# A nanobody against peptide deformylase

The starting design is a 116-residue nanobody that sits with all three of its CDR loops against peptide deformylase from Alphaproteobacteria. Every structure and outcome here is a computer's prediction, and none comes from the bench.

Target sequence: MTPLPLIYGPDPIFSQIALPVTSFDTDLATLTQRMIATLYQEQAVGLGANMVGSLQRIIVIDLQDNGNRTPQIFINPKITGKSAETQCFEEGSVCFPGISAEITRAKSLTLTYQDIRGQILTLEADGYLATVIQHELDYLDGVIFLDHLSTIKRKMLLRKTQKFQKQQGRA

Starting nanobody: QVQLVESGGGLVQPGGRLRLSCAASGFTFRYNKMQWYRQSPGTERELVAAITGVGNIPDYGDSVKGRFTISRDNAKTTVYLEMNSLKPEDTATYYCSARIDKENYWGRGTQVTVSS

Numbering runs sequentially along each chain, not by an antibody scheme. CDR1 reaches from the target's L63 and D65 loop to F89, E90 and Y128. CDR2 lies against the target's V45, Y128, G98 and I99, with a salt bridge to K160. CDR3 meets the target's strands at C88, E102 and T104.

Mutations are always in the binder. Each variant is compared with its parent, the best design up to that point.

## Polar contacts across the loops

Q: The binder's K102, in CDR3, rests against the target's C88 and hydrogen-bonds to T104. Is K102R predicted to be deleterious to binding?

A: No, it is about neutral, and the parent stays. Arginine keeps those contacts and adds a salt bridge to the target's E102, but the added pairing brings no evident benefit.

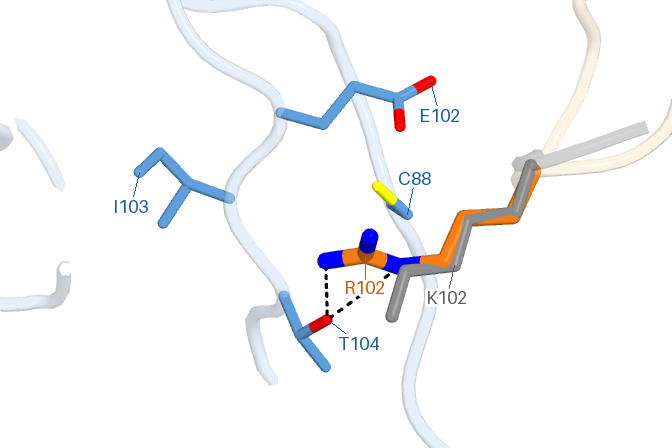
K102R near the target's C88, E102 and T104, with the old side chain gray, the new one orange and target residues blue. The close-ups each come from a single predicted structure, whose polar contacts are dashed; the text follows the consensus of the predictions, so the two can differ.

Q: The binder's Y31, in CDR1, hydrogen-bonds to the target's D65 and leans on F89 and Y128, while its D101, in CDR3, bonds to the backbone of C88. What is the expected affinity change for Y31R+D101L?

A: A large decrease, with no reliable bound arrangement to inspect. Arginine cannot reproduce tyrosine's ring, and leucine's side chain cannot hydrogen-bond, so either mutation could be responsible.

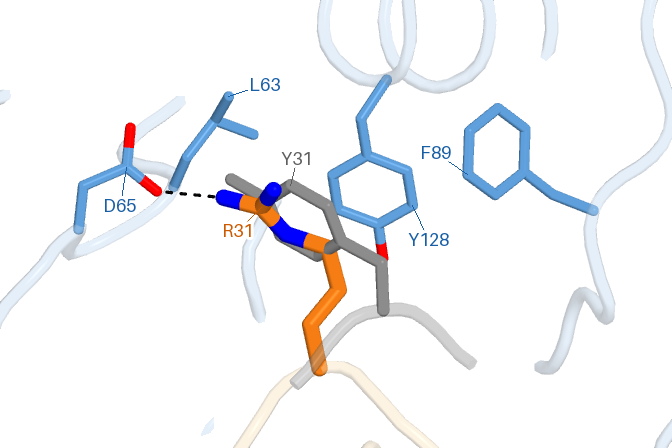
Y31R with the target's L63, D65, F89 and Y128.

Q: The binder's D59, in CDR2, forms a salt bridge with the target's K160. How does predicted binding shift, if at all, with D59Q?

A: It hardly shifts, and the parent stays. Glutamine makes no lasting contact with the target, which suggests that this salt bridge contributes little.

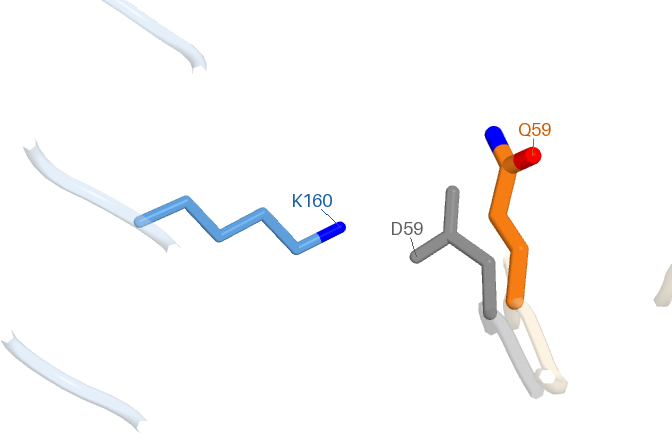
D59Q beside the target's K160.

Q: The binder's R99, in CDR3, pairs with the target's E102. Does R99Y make the nanobody a weaker binder in the prediction?

A: Yes, much weaker, and the complex can no longer be placed with confidence. Tyrosine has no positive charge to offer the glutamate, so this salt bridge probably does matter.

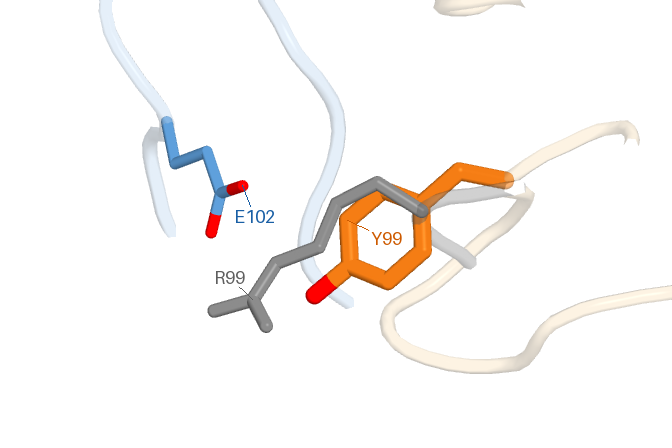
R99Y beside the target's E102.

Q: The binder's Y31 touches the target's D65, F89 and Y128, and its D59 pairs with K160. Is Y31T+D59T expected to hold the target more firmly than the parent does?

A: No, far less firmly, again without a trustworthy pose. Since D59Q is tolerated, suspicion falls on losing the tyrosine, although neither threonine is tested alone.

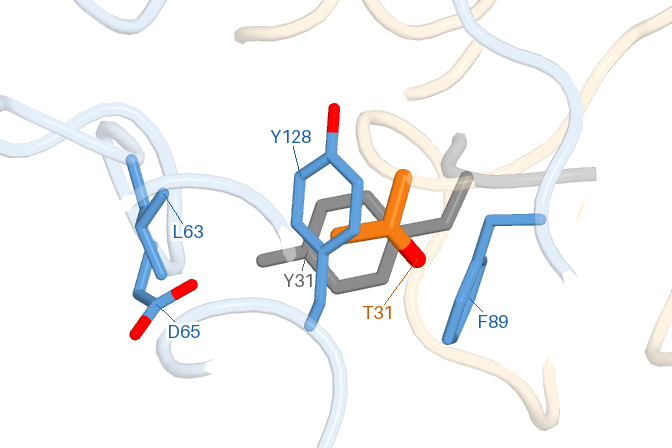
Y31T with the target's L63, D65, F89 and Y128.

## CDR2 and its CDR1 neighbours

Q: The binder's V54, in CDR2, nestles against the target's V45 and Y128. Is V54I deleterious to predicted binding?

A: No, it is advantageous, and this variant becomes the parent. Isoleucine touches the same residues, and its extra carbon probably fills this hydrophobic spot more snugly.

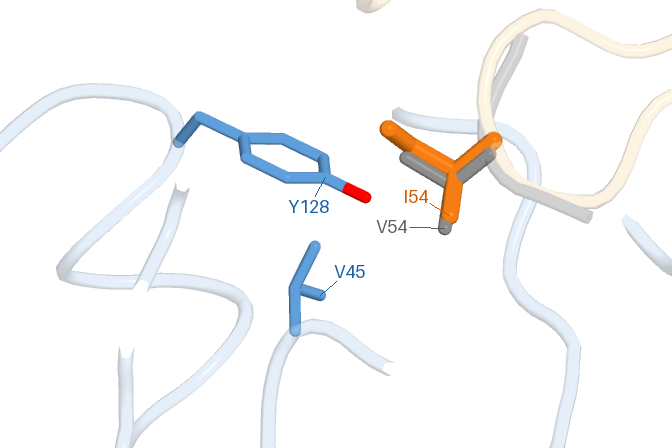
V54I against the target's V45 and Y128.

Q: In this parent the binder's R30, in CDR1, hydrogen-bonds to the backbone of the target's L63 and forms a salt bridge with D65. What affinity change is expected for R30V?

A: A large decrease. Valine only grazes D65, and the binder's Y31 settling against that aspartate does not compensate. This target loop seems to need arginine's reach, charge and hydrogen-bond donors.

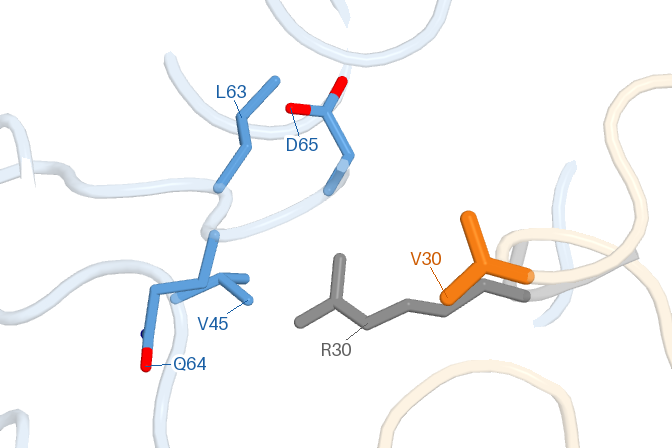
R30V near the target's L63, Q64 and D65.

Q: In CDR2, the binder's G55 has no regular partner and its I57 touches the target's G98. How does modelled binding shift with G55W+I57W?

A: It shifts upward, and both mutations are carried forward. W55 lies along the target's E90, E91 and G92, while W57 covers V94, P97, G98, I99 and F164. The binder's K33 and G53 gain backbone hydrogen bonds with the target's E90, though K33 loses its salt bridge there, and the binder's framework K65 comes near the like-charged K163.

The broad rings probably bury enough surface to outweigh those costs, but this variant cannot divide the credit between them.

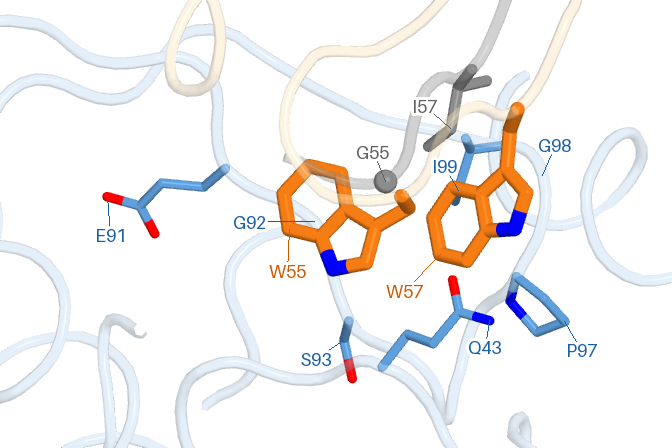
G55W+I57W with the target's E91, G92, P97, G98 and I99.

Q: The binder's W57 now spans the target's V94, P97, G98, I99 and F164. Does W57F make it a weaker binder by prediction?

A: Yes, weaker. Phenylalanine touches only G98, and the target's E90 loses its backbone bonds with the binder's K33 and G53 and its contact with W55. A smaller aromatic ring apparently cannot cover the patch or hold the neighbouring residues in place.

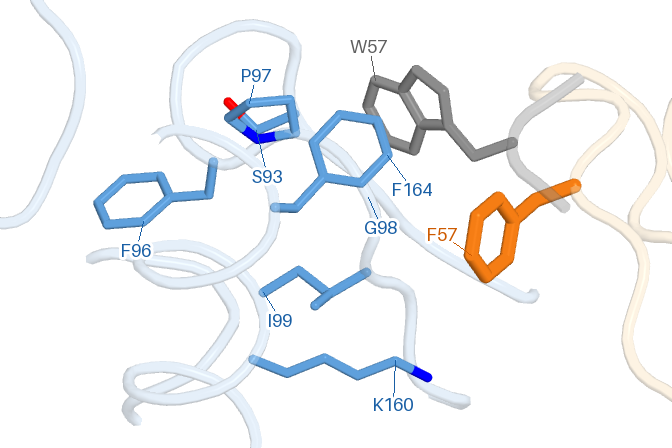
W57F near the target's P97, G98, I99 and F164.

Q: The binder's R30 bonds to the backbone of the target's L63, and its G53, in CDR2, makes a backbone bond with E90. Is R30S+G53H predicted to bind more firmly than the parent?

A: No, far less firmly. Serine loses touch with the target. Histidine rests against E90 and bonds to its backbone, but the binder's I54 moves off the target's V45 and Y128 toward E91. Losing arginine could be enough, given R30V, though a bulky residue at 53 may also displace CDR2.

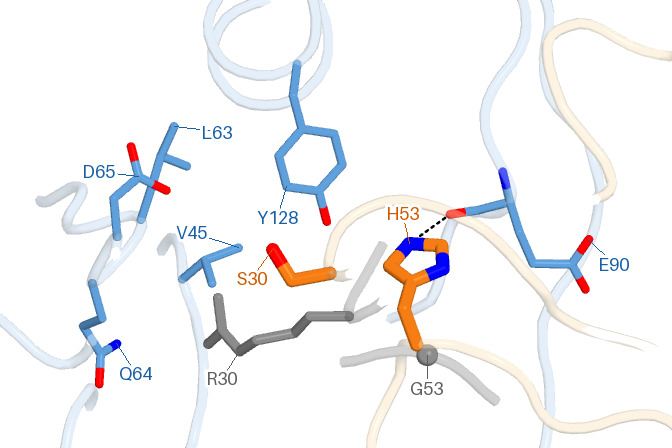
R30S+G53H with the target's V45, L63, D65, E90 and Y128.

Q: The binder's R30 holds the target's L63 backbone, and its W57 covers the patch around P97 and F164. Is R30F+W57L computed to be deleterious?

A: Yes, severely. Phenylalanine lies against the target's D65 without the bond to L63, and leucine reaches only G98 and I99. The backbone bonds with the target's E90 disappear, although the binder's K33 regains its salt bridge. Both positions suffer from single substitutions, so both probably contribute here.

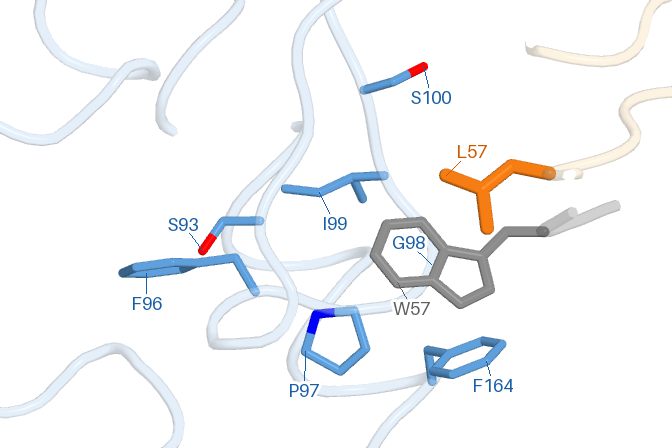
W57L near the target's P97, G98, I99 and F164.

Q: The binder's Y31 bonds to the target's D65 and leans on Y128, while its D101 now only brushes C88. What is the expected affinity change for Y31A+D101S?

A: A large decrease. Alanine still touches Y128 but cannot bond to D65, and serine bonds to the C88 backbone. The binder's W55 shifts from the target's E90 and E91 toward E42 and Q43, and its I54 leaves V45. Tyrosine may help seat CDR2, though its loss is never tested alone.

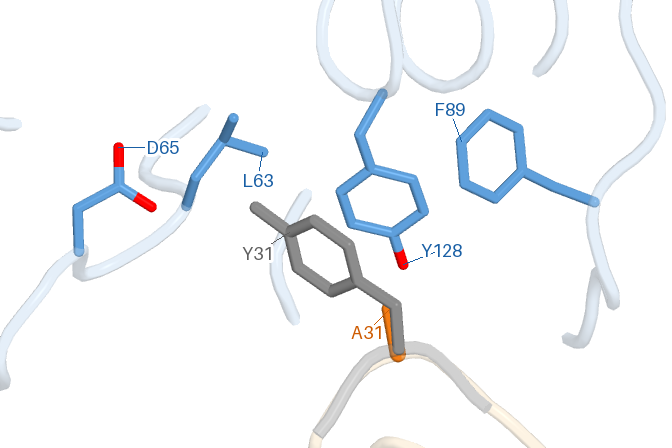
Y31A with the target's L63, D65, F89 and Y128.

## CDR3 and the target's strands

Q: The binder's D101 skims the target's C88, and its K102 touches C88 and bonds to T104. How does predicted binding shift with D101R+K102R?

A: It shifts upward, and this variant becomes the parent. R101 only brushes the target's C88 and E102. R102 keeps lysine's contacts and also lies against the target's E102, with hydrogen bonds involving the backbone. The binder's K33 and T52 lose some contact with the target's E90.

K102R alone is neutral in the starting design, so replacing a negative charge with a positive one near the target's glutamate may be what helps. D101R is not isolated, however, and the arginines may work together.

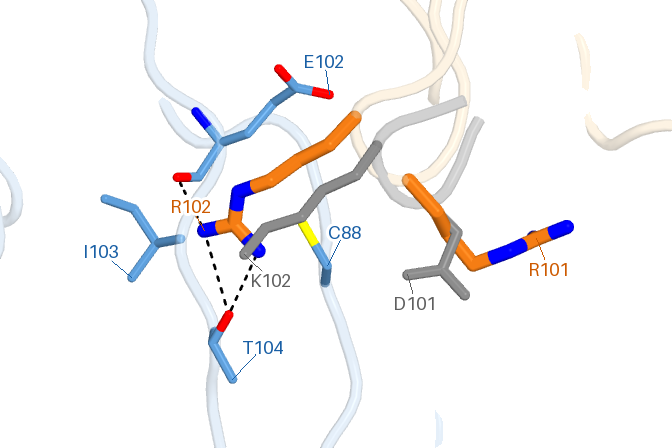
D101R+K102R with the target's C88, E102, I103 and T104.

Q: The binder's N32, in CDR1, grazes the target's E90, and its R102 engages C88, E102 and T104. Does N32D+R102S make a weaker binder in the model?

A: Yes, weaker. Serine keeps a hydrogen bond to the target's E102 but no longer reaches C88 or T104. Aspartate still grazes E90, now with a like charge. Either the shortened reach or the repulsion could explain the loss.

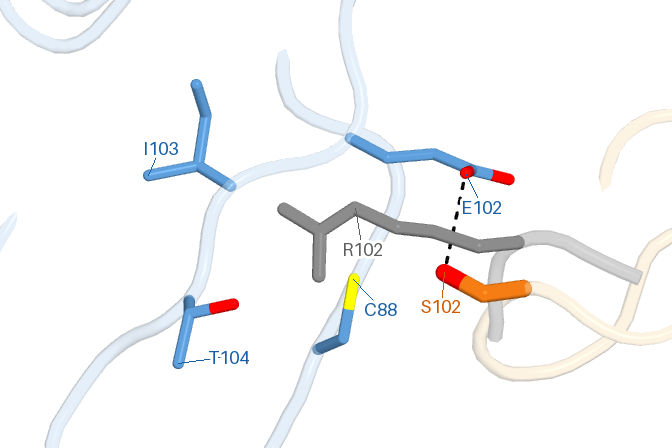
R102S with the target's C88, E102, I103 and T104.

Q: The binder's R99 lies against the target's E102 and forms a salt bridge with it. Is R99H expected to hold the target more firmly than the parent does?

A: No, less firmly. Histidine hydrogen-bonds to the glutamate, and the binder's R101 gains a backbone bond with it, but the salt bridge is gone. Histidine is mostly uncharged at neutral pH, so this result, like R99Y, points to a need for positive charge.

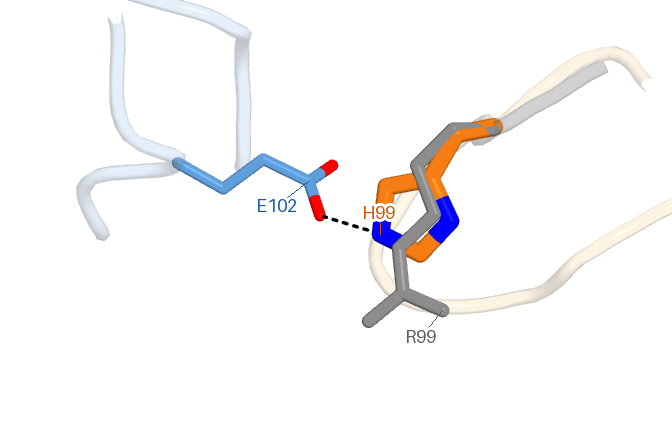
R99H beside the target's E102.

Q: The binder's K33, in CDR1, makes a backbone bond with the target's E90, and its R99 pairs with E102. Is K33F+R99H predicted to be deleterious?

A: Yes, severely. Phenylalanine keeps the backbone bond and rests against E90. Histidine touches and hydrogen-bonds to the target's E102, while the binder's R102 loses its close fit there. The drop exceeds that of R99H alone, so K33F appears to add a cost, perhaps by removing another positive charge from an acidic surface.

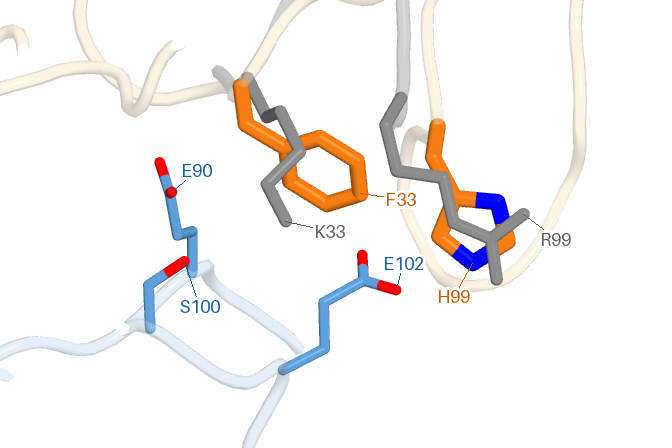
K33F+R99H with the target's E90, S100 and E102.

## Either side of the target's E90

Q: The binder's W57 covers the target's V94, P97, G98, I99 and F164. What affinity change is expected for W57I, which restores the starting residue?

A: A large decrease. Isoleucine reaches only G98 and I99. The binder's W55 slides from the target's E90 and E91 toward S93, and its K33 loses the backbone bond with E90. Tryptophan at 57 therefore matters in this parent, probably both for its own coverage and for positioning W55.

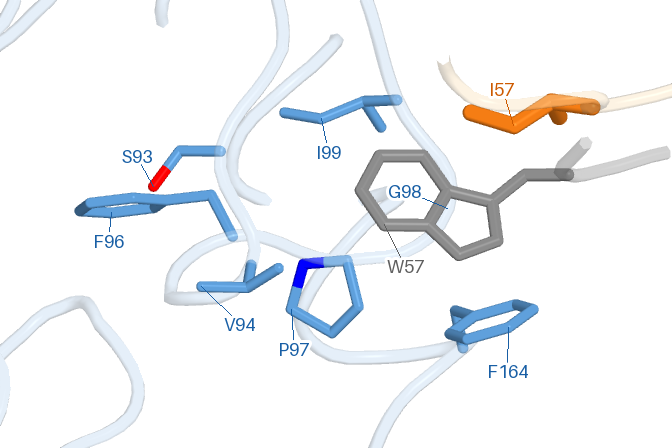
W57I near the target's V94, P97, G98, I99 and F164.

Q: The binder's N32 makes only glancing contact with the target's E90. How does computed binding shift, if at all, with N32Y?

A: It stays about the same, and the parent is kept. Tyrosine settles against the target's F89, and the contacts do not explain why that brings no gain.

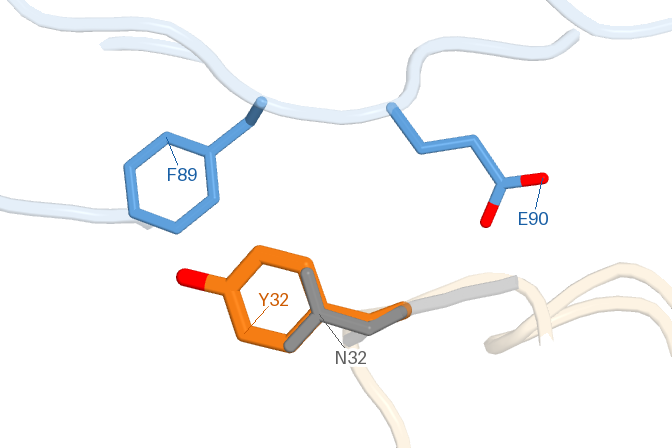
N32Y beside the target's F89 and E90.

## What the target wants

The best design overall is V54I+G55W+I57W+D101R+K102R. It is predicted to bind far better than the start, with a confidently modelled interface.

Final nanobody: QVQLVESGGGLVQPGGRLRLSCAASGFTFRYNKMQWYRQSPGTERELVAAITGIWNWPDYGDSVKGRFTISRDNAKTTVYLEMNSLKPEDTATYYCSARIRRENYWGRGTQVTVSS

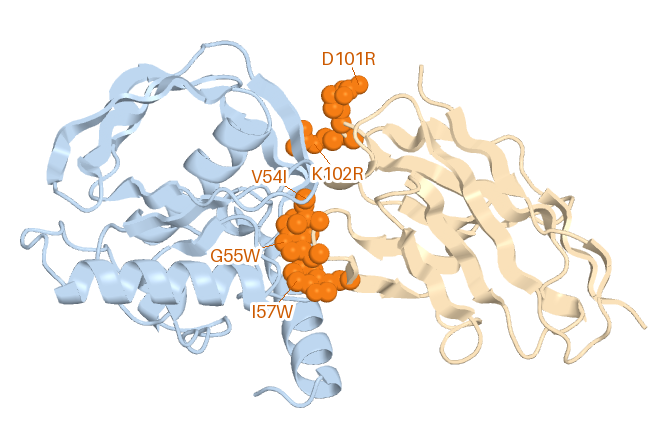
The final complex, with the target pale blue, the binder pale orange and side chains that differ from the start as orange spheres.

In CDR2, the predictions favor large hydrophobic side chains. Isoleucine at 54 suits the target's V45 and Y128, and tryptophan at 57 suits the patch from V94 to I99 with F164. Tryptophan at 55 fits along the target's E90 to G92, though its own contribution is not isolated.

Around these, the predictions favor arginine at 30 for the target's L63 and D65 loop, and arginine at 99 for its E102. They also support keeping the binder's Y31 and K33, and installing arginines at 101 and 102 together, although that evidence comes from combined mutations. The binder's G53 is safest left small. Positions 32 and 59 look more forgiving, accepting tyrosine and glutamine respectively.

The changes to avoid, by prediction, are shrinking the binder's W57, removing its Y31 ring, and replacing R30 or R99 with uncharged residues.